# Replacements in a minibinder against YecD

The target is the bacterial isochorismatase family protein YecD.

Target sequence: MQSYKQSALVLIDMQRCMSQASSWPRNNPEAEDNMARLLTAWRANNQTVIHVRHLSSDPASGFRPGQSGAEFQARFYPLPHEHVADKHVTDAFSGSGLEAYLRSQSIRELVVAGVSTNYSVEATVRSAGCLGFITTVVSDACFTFARLDLNKKICSAEKIHLMSLSNLDGEYAQVLSTDAVLKS

Starting minibinder sequence: SDWEDLSREEKMAVMMLAVKYGKNYEKLEKELSKAMSPDRTKKAMNKIKSGAVTRQDLLDYKYMQFPH

Predicted complex (target, then binder):
């Protein structure tokens, strides 16, 4: 990416149920502040901002529509002219109209931030790369949570985050910090 | 308490495995022992058997790890 000023910002799944998970171990406690820095910069430059919203059909999910968990967080609430892409799977390009919207706006370059690094962020960035978008994922503006691996060993959120981004870097996207993006 | 002695990651392991195995305590303890020491496994099992971890607590943690 030569300069971020030719790109759209894609914020993934910054909904209230993800902030309500503060008891689950996560990485990157500064990620929301960095996402806010990106958002401020895109808005100041009148660049395209896209908000991805996950909507689950599972009645037990915090992402189910019609309750507060599915609402955008106050810090990341869309302005009236900013695009909202609703998705029902991890990949924001699947069934959301996102590709058609980006093509209609002649957008070829994406900067991606949000949650969770190894789920919706990873799936969306892989699809973006495969679809030919020039994609940047912002490492310190994404986060994820700890989990068990298939051998039931504890894997920290940071280890999961780094490996997910390592698998994306060079093949589907470039990985940059918030500072590196904003200096580009 | 035994619960407060566990790290956040160990509590996460307890929640994930308890959702999967329920009241199959023999299997649950076997799987927990892969994630933590024998002493911590015993502490976790005591907490689960006492009923201090509710089903709603388990579901809330489950959906944080699999957002769908």
């Amino acid at each position: 990416m030569q300069s971020y000023k030719q790109s759209a910002l894609v914020l993934i799944d910054m909904q209230r149920c993800m902030s309500q998970a503060s008891s689950w171990p996560r990485n990157n406690p500064e990620a929301e502040d960095n996402m806010a820095r990106l958002l401020t910069a895109w808005r100041a430059n009148n660049q395209t901002v896209i908000h991805v919203r996950h909507l689950s059909s599972d009645p037990a999910s915090g992402f189910r529509p019609g309750q507060s968990g599915a609402e955008f967080q106050a810090r990341f609430y869309p302005l009236p002219h900013e695009h909202v892409a609703d998705k029902h799977v991890t990949d924001a390009f699947s069934g959301s109209g996102l590709e058609a919207y980006l093509r209609s706006q002649s957008i070829r370059e994406l900067v991606v931030a949000g949650v969770s690094t190894n789920y919706s962020v990873e799936a969306t960035v892989r699809s973006a790369g495969c679809l030919g978008f020039i994609t940047t994922v912002v490492s310190d503006a994404c986060f994820t949570f700890a989990r068990l691996d298939l051998n039931k060993k504890i894997c920290s959120a940071e280890k999961i985050h780094l490996m997910s981004l390592s698998n994306l870097d060079g093949e589907y996207a470039q990985v940059l910090s918030t500072d590196a993006v904003l200096k580009s | 308490s035994d619960w407060e002695d566990l790290s956040r990651e160990e509590k996460m392991a307890v929640m994930m495995l308890a959702v999967k195995y329920g009241k199959n305590y023999e299997k649950l303890e076997k799987e927990l022992s892969k994630a933590m020491s024998p002493d911590r496994t015993k502490k976790a099992m005591n907490k689960i058997k006492s009923g201090a971890v509710t089903r709603q607590d388990l579901l809330d943690y489950k959906y944080m790890q699999f957002p769908h």

All structures and binding effects described here are computed predictions, not measurements.

1. Should we expect Q65D to boost binding? No, expect about the same predicted binding. Gln65, in the binder's fourth helix, rests against the target's Trp24, while the shorter, negatively charged aspartate finds no lasting partner. Elsewhere, binder His68 picks up contacts with target Met18 and Phe63. The glutamine's contact seems dispensable, and the starting design remains the best design so far.

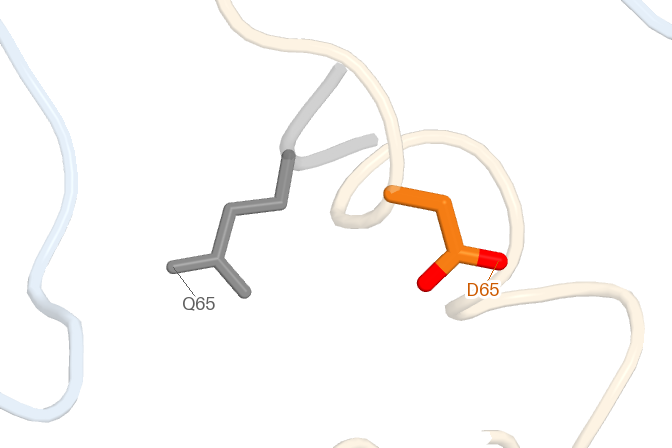
Q65D, with the old binder laid onto the new pose, the old side chain gray and the new one orange; target residues, otherwise blue, are too distant to be drawn. Throughout, dashed lines are the polar contacts of just the one model drawn; only those that persist from model to model count as bonds in the text.

2. Would M12L/Q65H make the binder better? Probably not; it looks far worse. Met12, in the binder's first helix, nestles among target Trp24, Pro25, Ala146, Arg147, Leu148 and Ile154, while binder Gln65 touches Trp24. With both replaced, the binder cannot be placed reliably on the target. Met12 has more to lose, but this round cannot separate the replacements, and neither is kept.

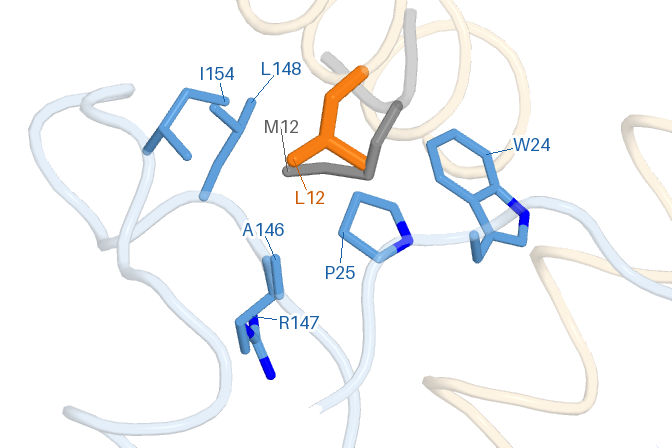
M12L, shown with target Trp24, Pro25, Leu148 and Ile154.

3. Does Q65H compromise binding? No, predicted binding is intact, at about the same level. The histidine keeps the glutamine's contact with target Trp24, adds a hydrogen bond to it and also lies against target Phe145. A polar ring is a reasonable match for these aromatic neighbors, yet the added contacts bring no clear advantage, so the binder keeps Gln65.

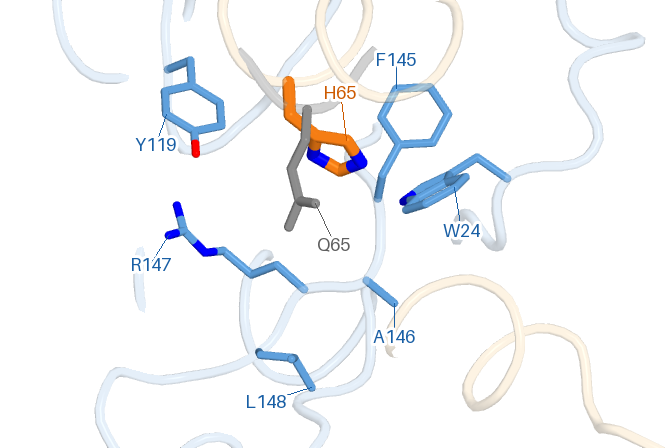
Q65H, shown with target Trp24, Tyr119 and Phe145.

4. How is binding affected by M12L alone? Negatively, and the predicted loss is large. Methionine reaches between target Trp24 and Pro25 and the stretch from Ala146 to Leu148, but the leucine variant has no dependable binding arrangement. Leucine is also hydrophobic, so the likely problem is its branched, less adaptable shape. This replacement is enough to account for round 2, and Met12 stays.

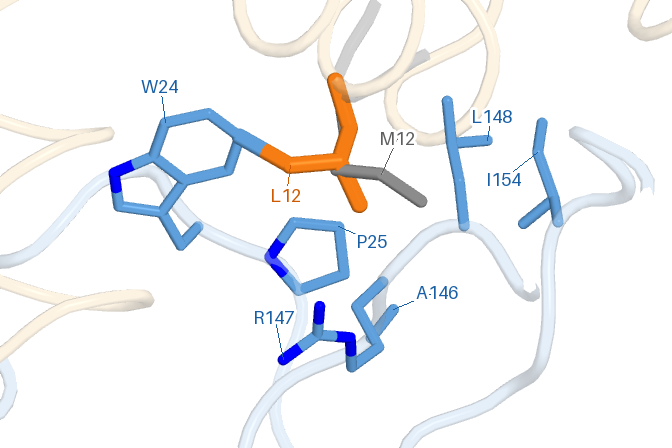
M12L among target Trp24, Pro25, Ala146, Arg147, Leu148 and Ile154.

5. Should we expect E10D to boost binding? No, expect a steep decline. Glu10, in the binder's first helix, only grazes target Ile154, yet with aspartate the modelled complex becomes uncertain. So faint a contact does not explain the result. The charge is unchanged, but aspartate is less suited to helices and may unsettle this one. The replacement is dropped.

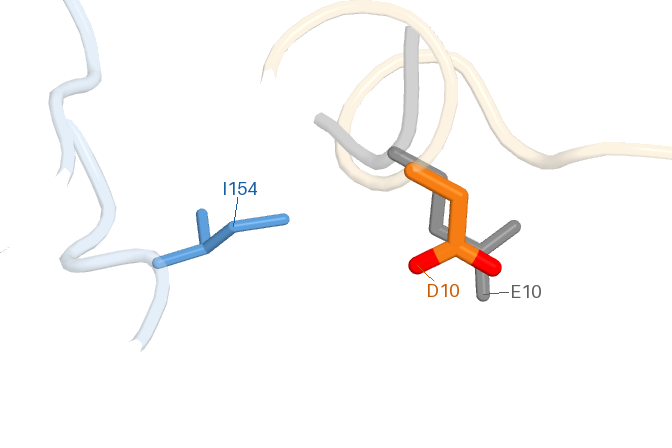
E10D, shown with target Ile154.

6. Would R8P make the binder better? Probably, yes: predicted binding improves. Arg8, early in the binder's first helix, hydrogen bonds to the backbone of target Ser22 and Trp24 and leans on Pro25. Proline gives up those bonds and keeps only the Pro25 contact. Its rigid ring is often well tolerated at the start of a helix and may steady this one against the target. The R8P variant becomes the best design so far.

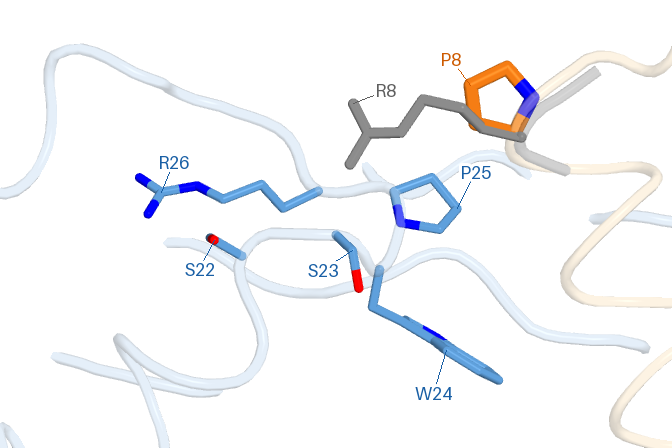
R8P beside the target stretch from Ser22 to Arg26.

7. Does Y63S compromise binding? No, binding is predicted to hold about level. Tyr63, in the binder's fourth helix, lies against Ala60 and Ser61 in a target loop. Serine retains the Ser61 contact, and binder Pro67 gains a backbone hydrogen bond to target His54. The aromatic ring appears unnecessary here, but removing it brings no clear gain, so the best design so far is unchanged.

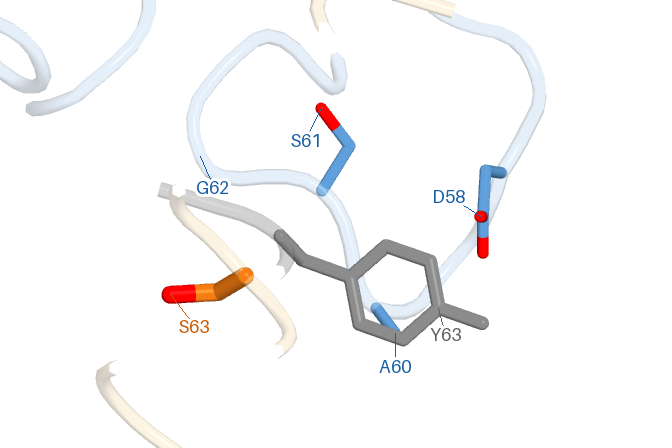
Y63S, shown with target Asp58, Ala60, Ser61 and Gly62.

8. How is binding affected by E10F/Q65M? Negatively, by a wide predicted margin. In the best design so far, Glu10 just brushes target Ile154 and binder Gln65 has no consistent partner. Making both hydrophobic leaves no trustworthy model of the complex. Earlier rounds cast suspicion on position 10, since position 65 tolerated other side chains, but neither replacement is tested alone. Both are discarded.

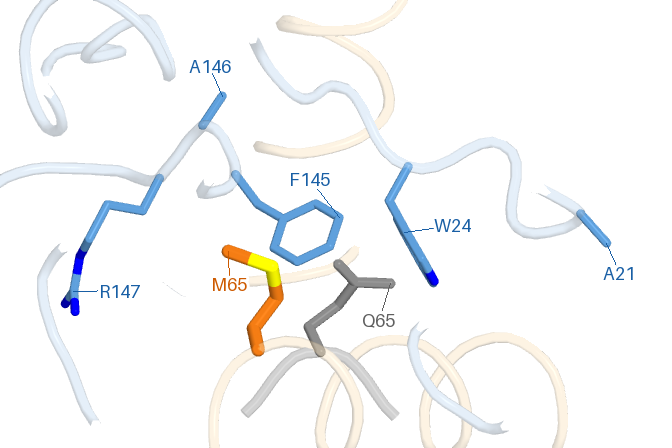
Q65M, shown with target Ala21, Trp24 and Phe145.

9. Should we expect F66Y/H68E to boost binding? No, expect no real change. Both positions lie in the binder's tail loop. Phe66 skims target Phe63 and Tyr119, whereas tyrosine makes no lasting contact. Binder His68 lightly touches target His54, Ser56 and Asp58, and glutamate is similarly loose beside His54, Thr90, Tyr119 and Ser120. Binder Met64 also loses target Ala21. The tail seems to trade one weak arrangement for another, and the pair is not kept.

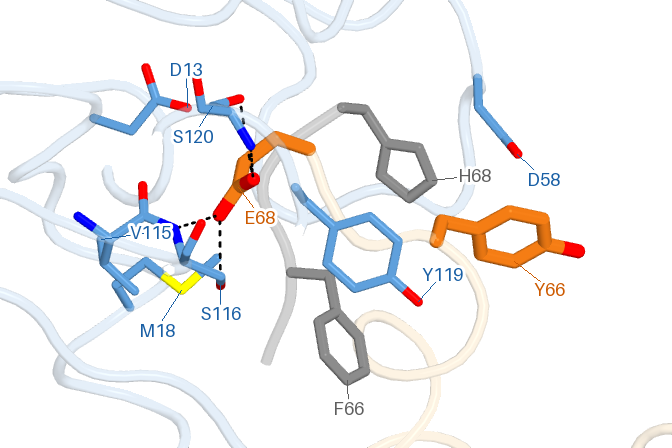
F66Y/H68E, with the old binder laid onto the new pose, near target Asp58, Tyr119 and Ser120.

10. Would Y61A make the binder better? Probably, yes; the computed binding is stronger. Tyr61, in the binder's fourth helix, sits against target Trp24, and alanine maintains that contact with just a methyl group. Binder His68 now settles against target Phe63, Thr90 and Tyr119, while binder Tyr63 loses target Ala60. Less bulk beside Trp24 may let the helix and tail seat more comfortably. Y61A joins R8P in the best design so far.

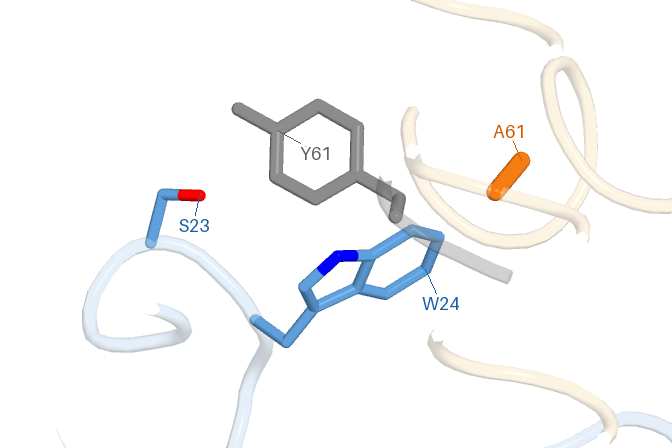
Y61A beside target Ser23 and Trp24.

11. Does P8I/K34Y compromise binding? Yes, predicted binding is weaker. Isoleucine touches target Pro25 as the binder's proline does. In the binder's second helix, Tyr34 preserves Lys34's contact with target Lys152 but lacks its backbone hydrogen bond to Lys153. Binder Met15 gains a contact with target Trp24. The cost could come from the lost bond, the loss of proline's rigidity or both, and neither replacement is carried forward.

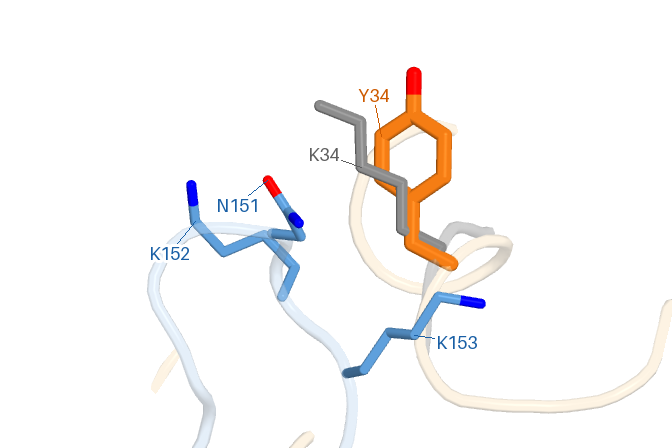
K34Y, shown with target Asn151, Lys152 and Lys153.

12. How is binding affected by L17V? Negatively, with a large predicted drop. Leu17, in the binder's first helix, presses against target Leu148 and Lys152, whereas the shorter valine scarcely reaches Leu148. The salt bridge from binder Glu31 to target Lys152 also disappears. New contacts from binder Met12 to target Ile154 and from binder Met15 to target Trp24 do not compensate. Leucine's reach probably helps hold Lys152 in place for the bridge, and Leu17 stays.

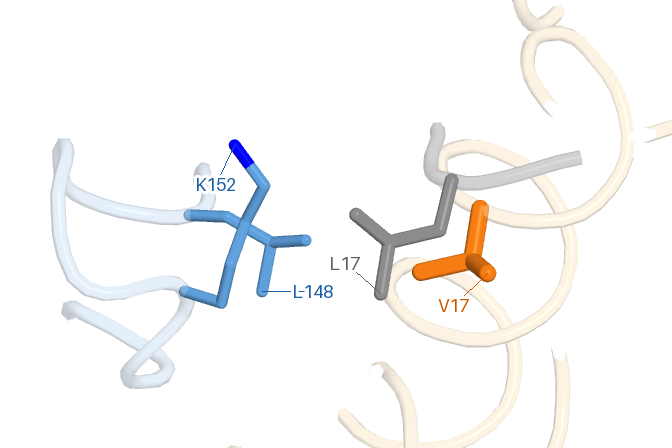
L17V beside target Leu148 and Lys152.

13. Should we expect A61I to boost binding? No, expect a decline. Isoleucine still meets target Trp24, as alanine does, but binder His68 loses its contact with target Tyr119 while gaining a hydrogen bond to target His54. Alanine has now outranked both tyrosine and isoleucine, which suggests that a small side chain here lets the tail sit better. The binder keeps Ala61.

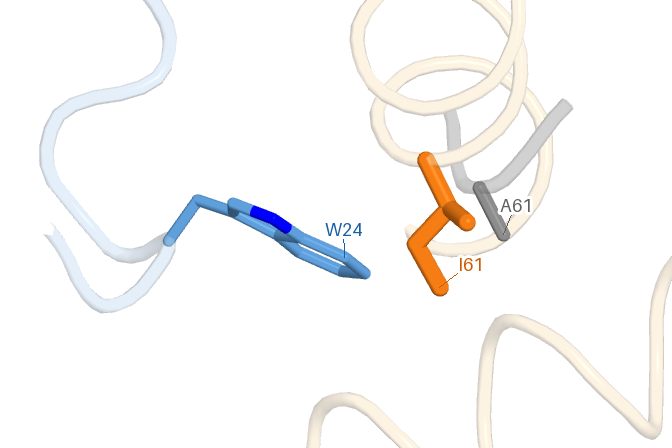
A61I beside target Trp24.

14. Would M12Y make the binder better? Probably not; it looks much worse. In the best design so far, Met12 fits among target Trp24, Pro25, Ala146, Arg147 and Leu148. With tyrosine, no convincing placement of the binder emerges. A rigid ring with a polar tip is plausibly a poor match for a space that suits a flexible, nonpolar chain, and the replacement is dropped.

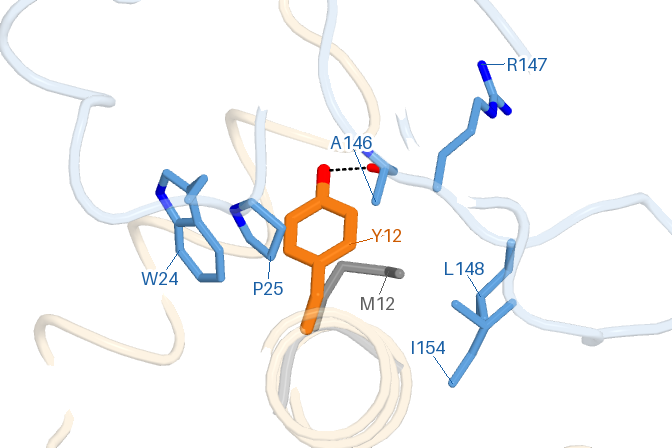
M12Y, shown with target Trp24, Pro25, Arg147 and Leu148.

15. Does A13I compromise binding? Yes, severely, according to the prediction. Ala13, in the binder's first helix, sits against target Leu148 and Ile154. Those hydrophobic neighbors might seem to invite a larger side chain, but the isoleucine variant cannot be positioned with confidence. The helix probably lies too close to the target to admit much more than a methyl group, so Ala13 stays.

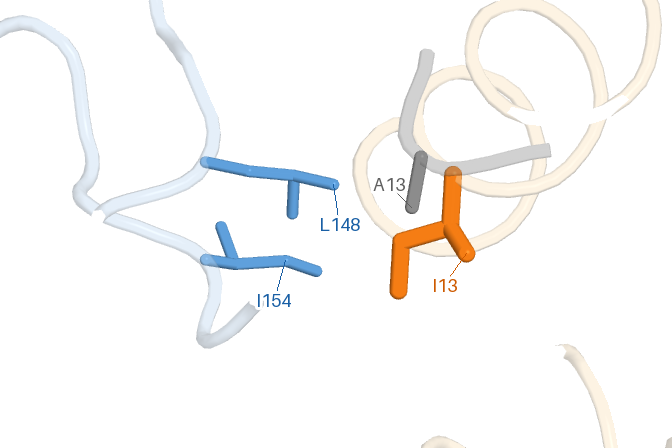
A13I beside target Leu148 and Ile154.

16. How is binding affected by M12W? Negatively: it is predicted to fall sharply. Tryptophan touches the same target residues as methionine, but contacts suffer elsewhere. Binder Met16 loses target Trp24, and target Lys152 loses both its contact with binder Leu17 and its salt bridge with binder Glu31. Binder Tyr63 regains target Ala60. The bulky ring may wedge the first helix away from the surface, and it is not kept.

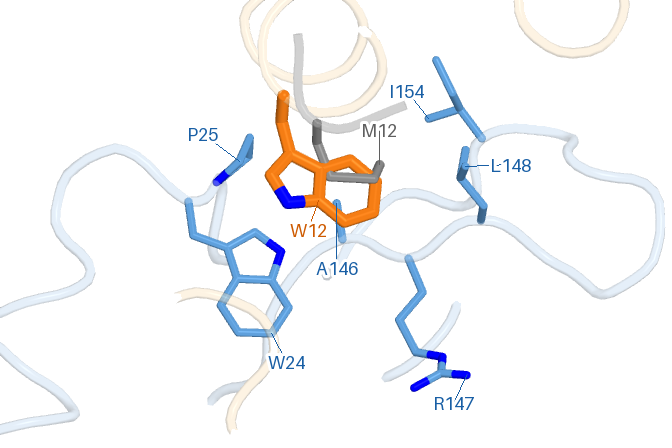
M12W, shown with target Trp24, Pro25, Ala146 and Leu148.

17. Should we expect Y63S/F66H to boost binding? Yes, a boost is predicted. Binder Tyr63 rests on target Cys17, Ser61 and Gly62, while serine only skims Ala60, Ser61 and Gly62. In the binder's tail, Phe66 has no regular partner, and histidine just reaches target Asp58. These light contacts do not explain the gain, though smaller, more polar side chains may suit this loop. Y63S was neutral in round 7, before Y61A, so neither replacement can take sole credit. Both enter the best design so far.

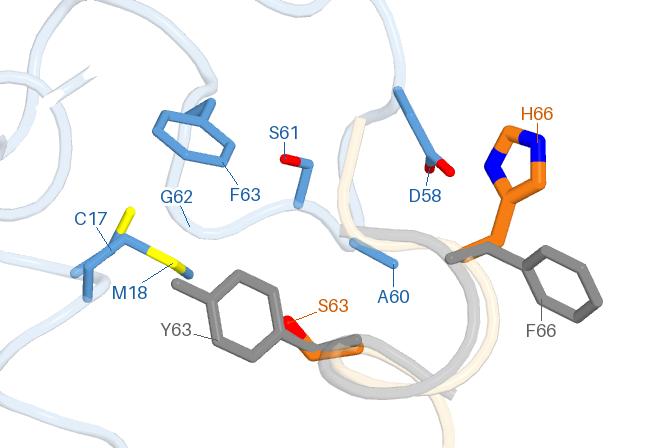
Y63S/F66H, shown with target Cys17, Asp58, Ala60, Ser61 and Gly62.

18. Would M12V make the binder better? Probably not; its predicted binding is far worse. Valine keeps methionine's contacts with target Trp24, Pro25 and Ala146 but no longer reaches Arg147 or Leu148. Binder Met16 picks up target Arg147 without making good the loss. A short, branched side chain seems unable to span this site, and Met12 is retained.

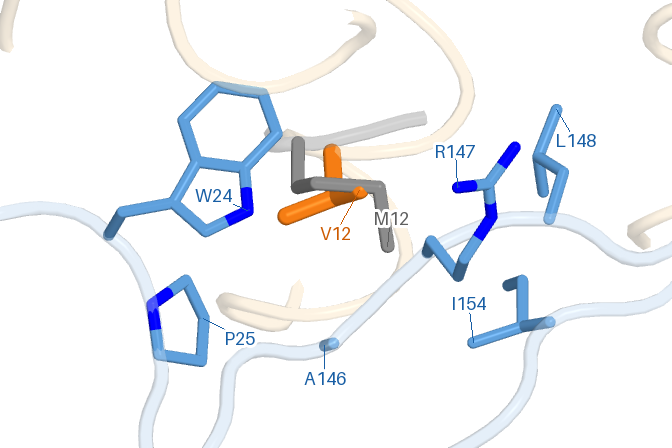
M12V, shown with target Trp24, Pro25, Ala146, Arg147 and Leu148.

The best design overall comes from round 17. It carries R8P/Y61A/Y63S/F66H and is predicted to bind far better than the start, with a confidently modelled interface.

Final sequence: SDWEDLSPEEKMAVMMLAVKYGKNYEKLEKELSKAMSPDRTKKAMNKIKSGAVTRQDLLDAKSMQHPH

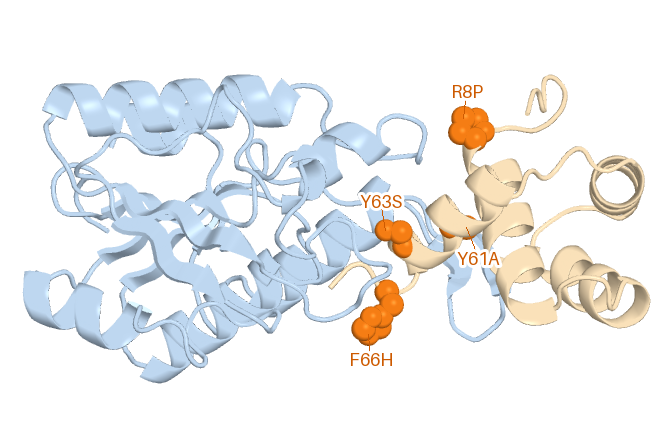
The whole final complex, with the target pale blue, the binder pale orange and the side chains that differ from the start as orange spheres.

The predictions favor a binder whose first helix fits closely against target Trp24, Pro25, Leu148 and Ile154. Binder position 12 wants the long, flexible, unbranched chain of methionine, since leucine, valine, tyrosine and tryptophan all fare far worse. Position 13 favors a small alanine, position 17 the reach of leucine, and position 8 proline over arginine. Glu10 is worth keeping despite its minimal contact. In the second helix, the favored designs retain the salt bridge from binder Glu31 to target Lys152 and the backbone hydrogen bond from binder Lys34 to target Lys153.

Toward the binder's far end, the predictions favor less bulk: alanine at position 61 beside target Trp24, and serine at 63 together with histidine at 66. In that setting, binder Met64 lies against target Ala21, Trp24 and Phe145, while binder His68 sits among target His54, Phe63, Thr90 and Tyr119 and hydrogen bonds to Ser120. Binder position 65 tolerates aspartate or histidine. The changes to avoid are added bulk at positions 13 and 61, a shorter side chain at 10 or 17, and branched or aromatic replacements for Met12.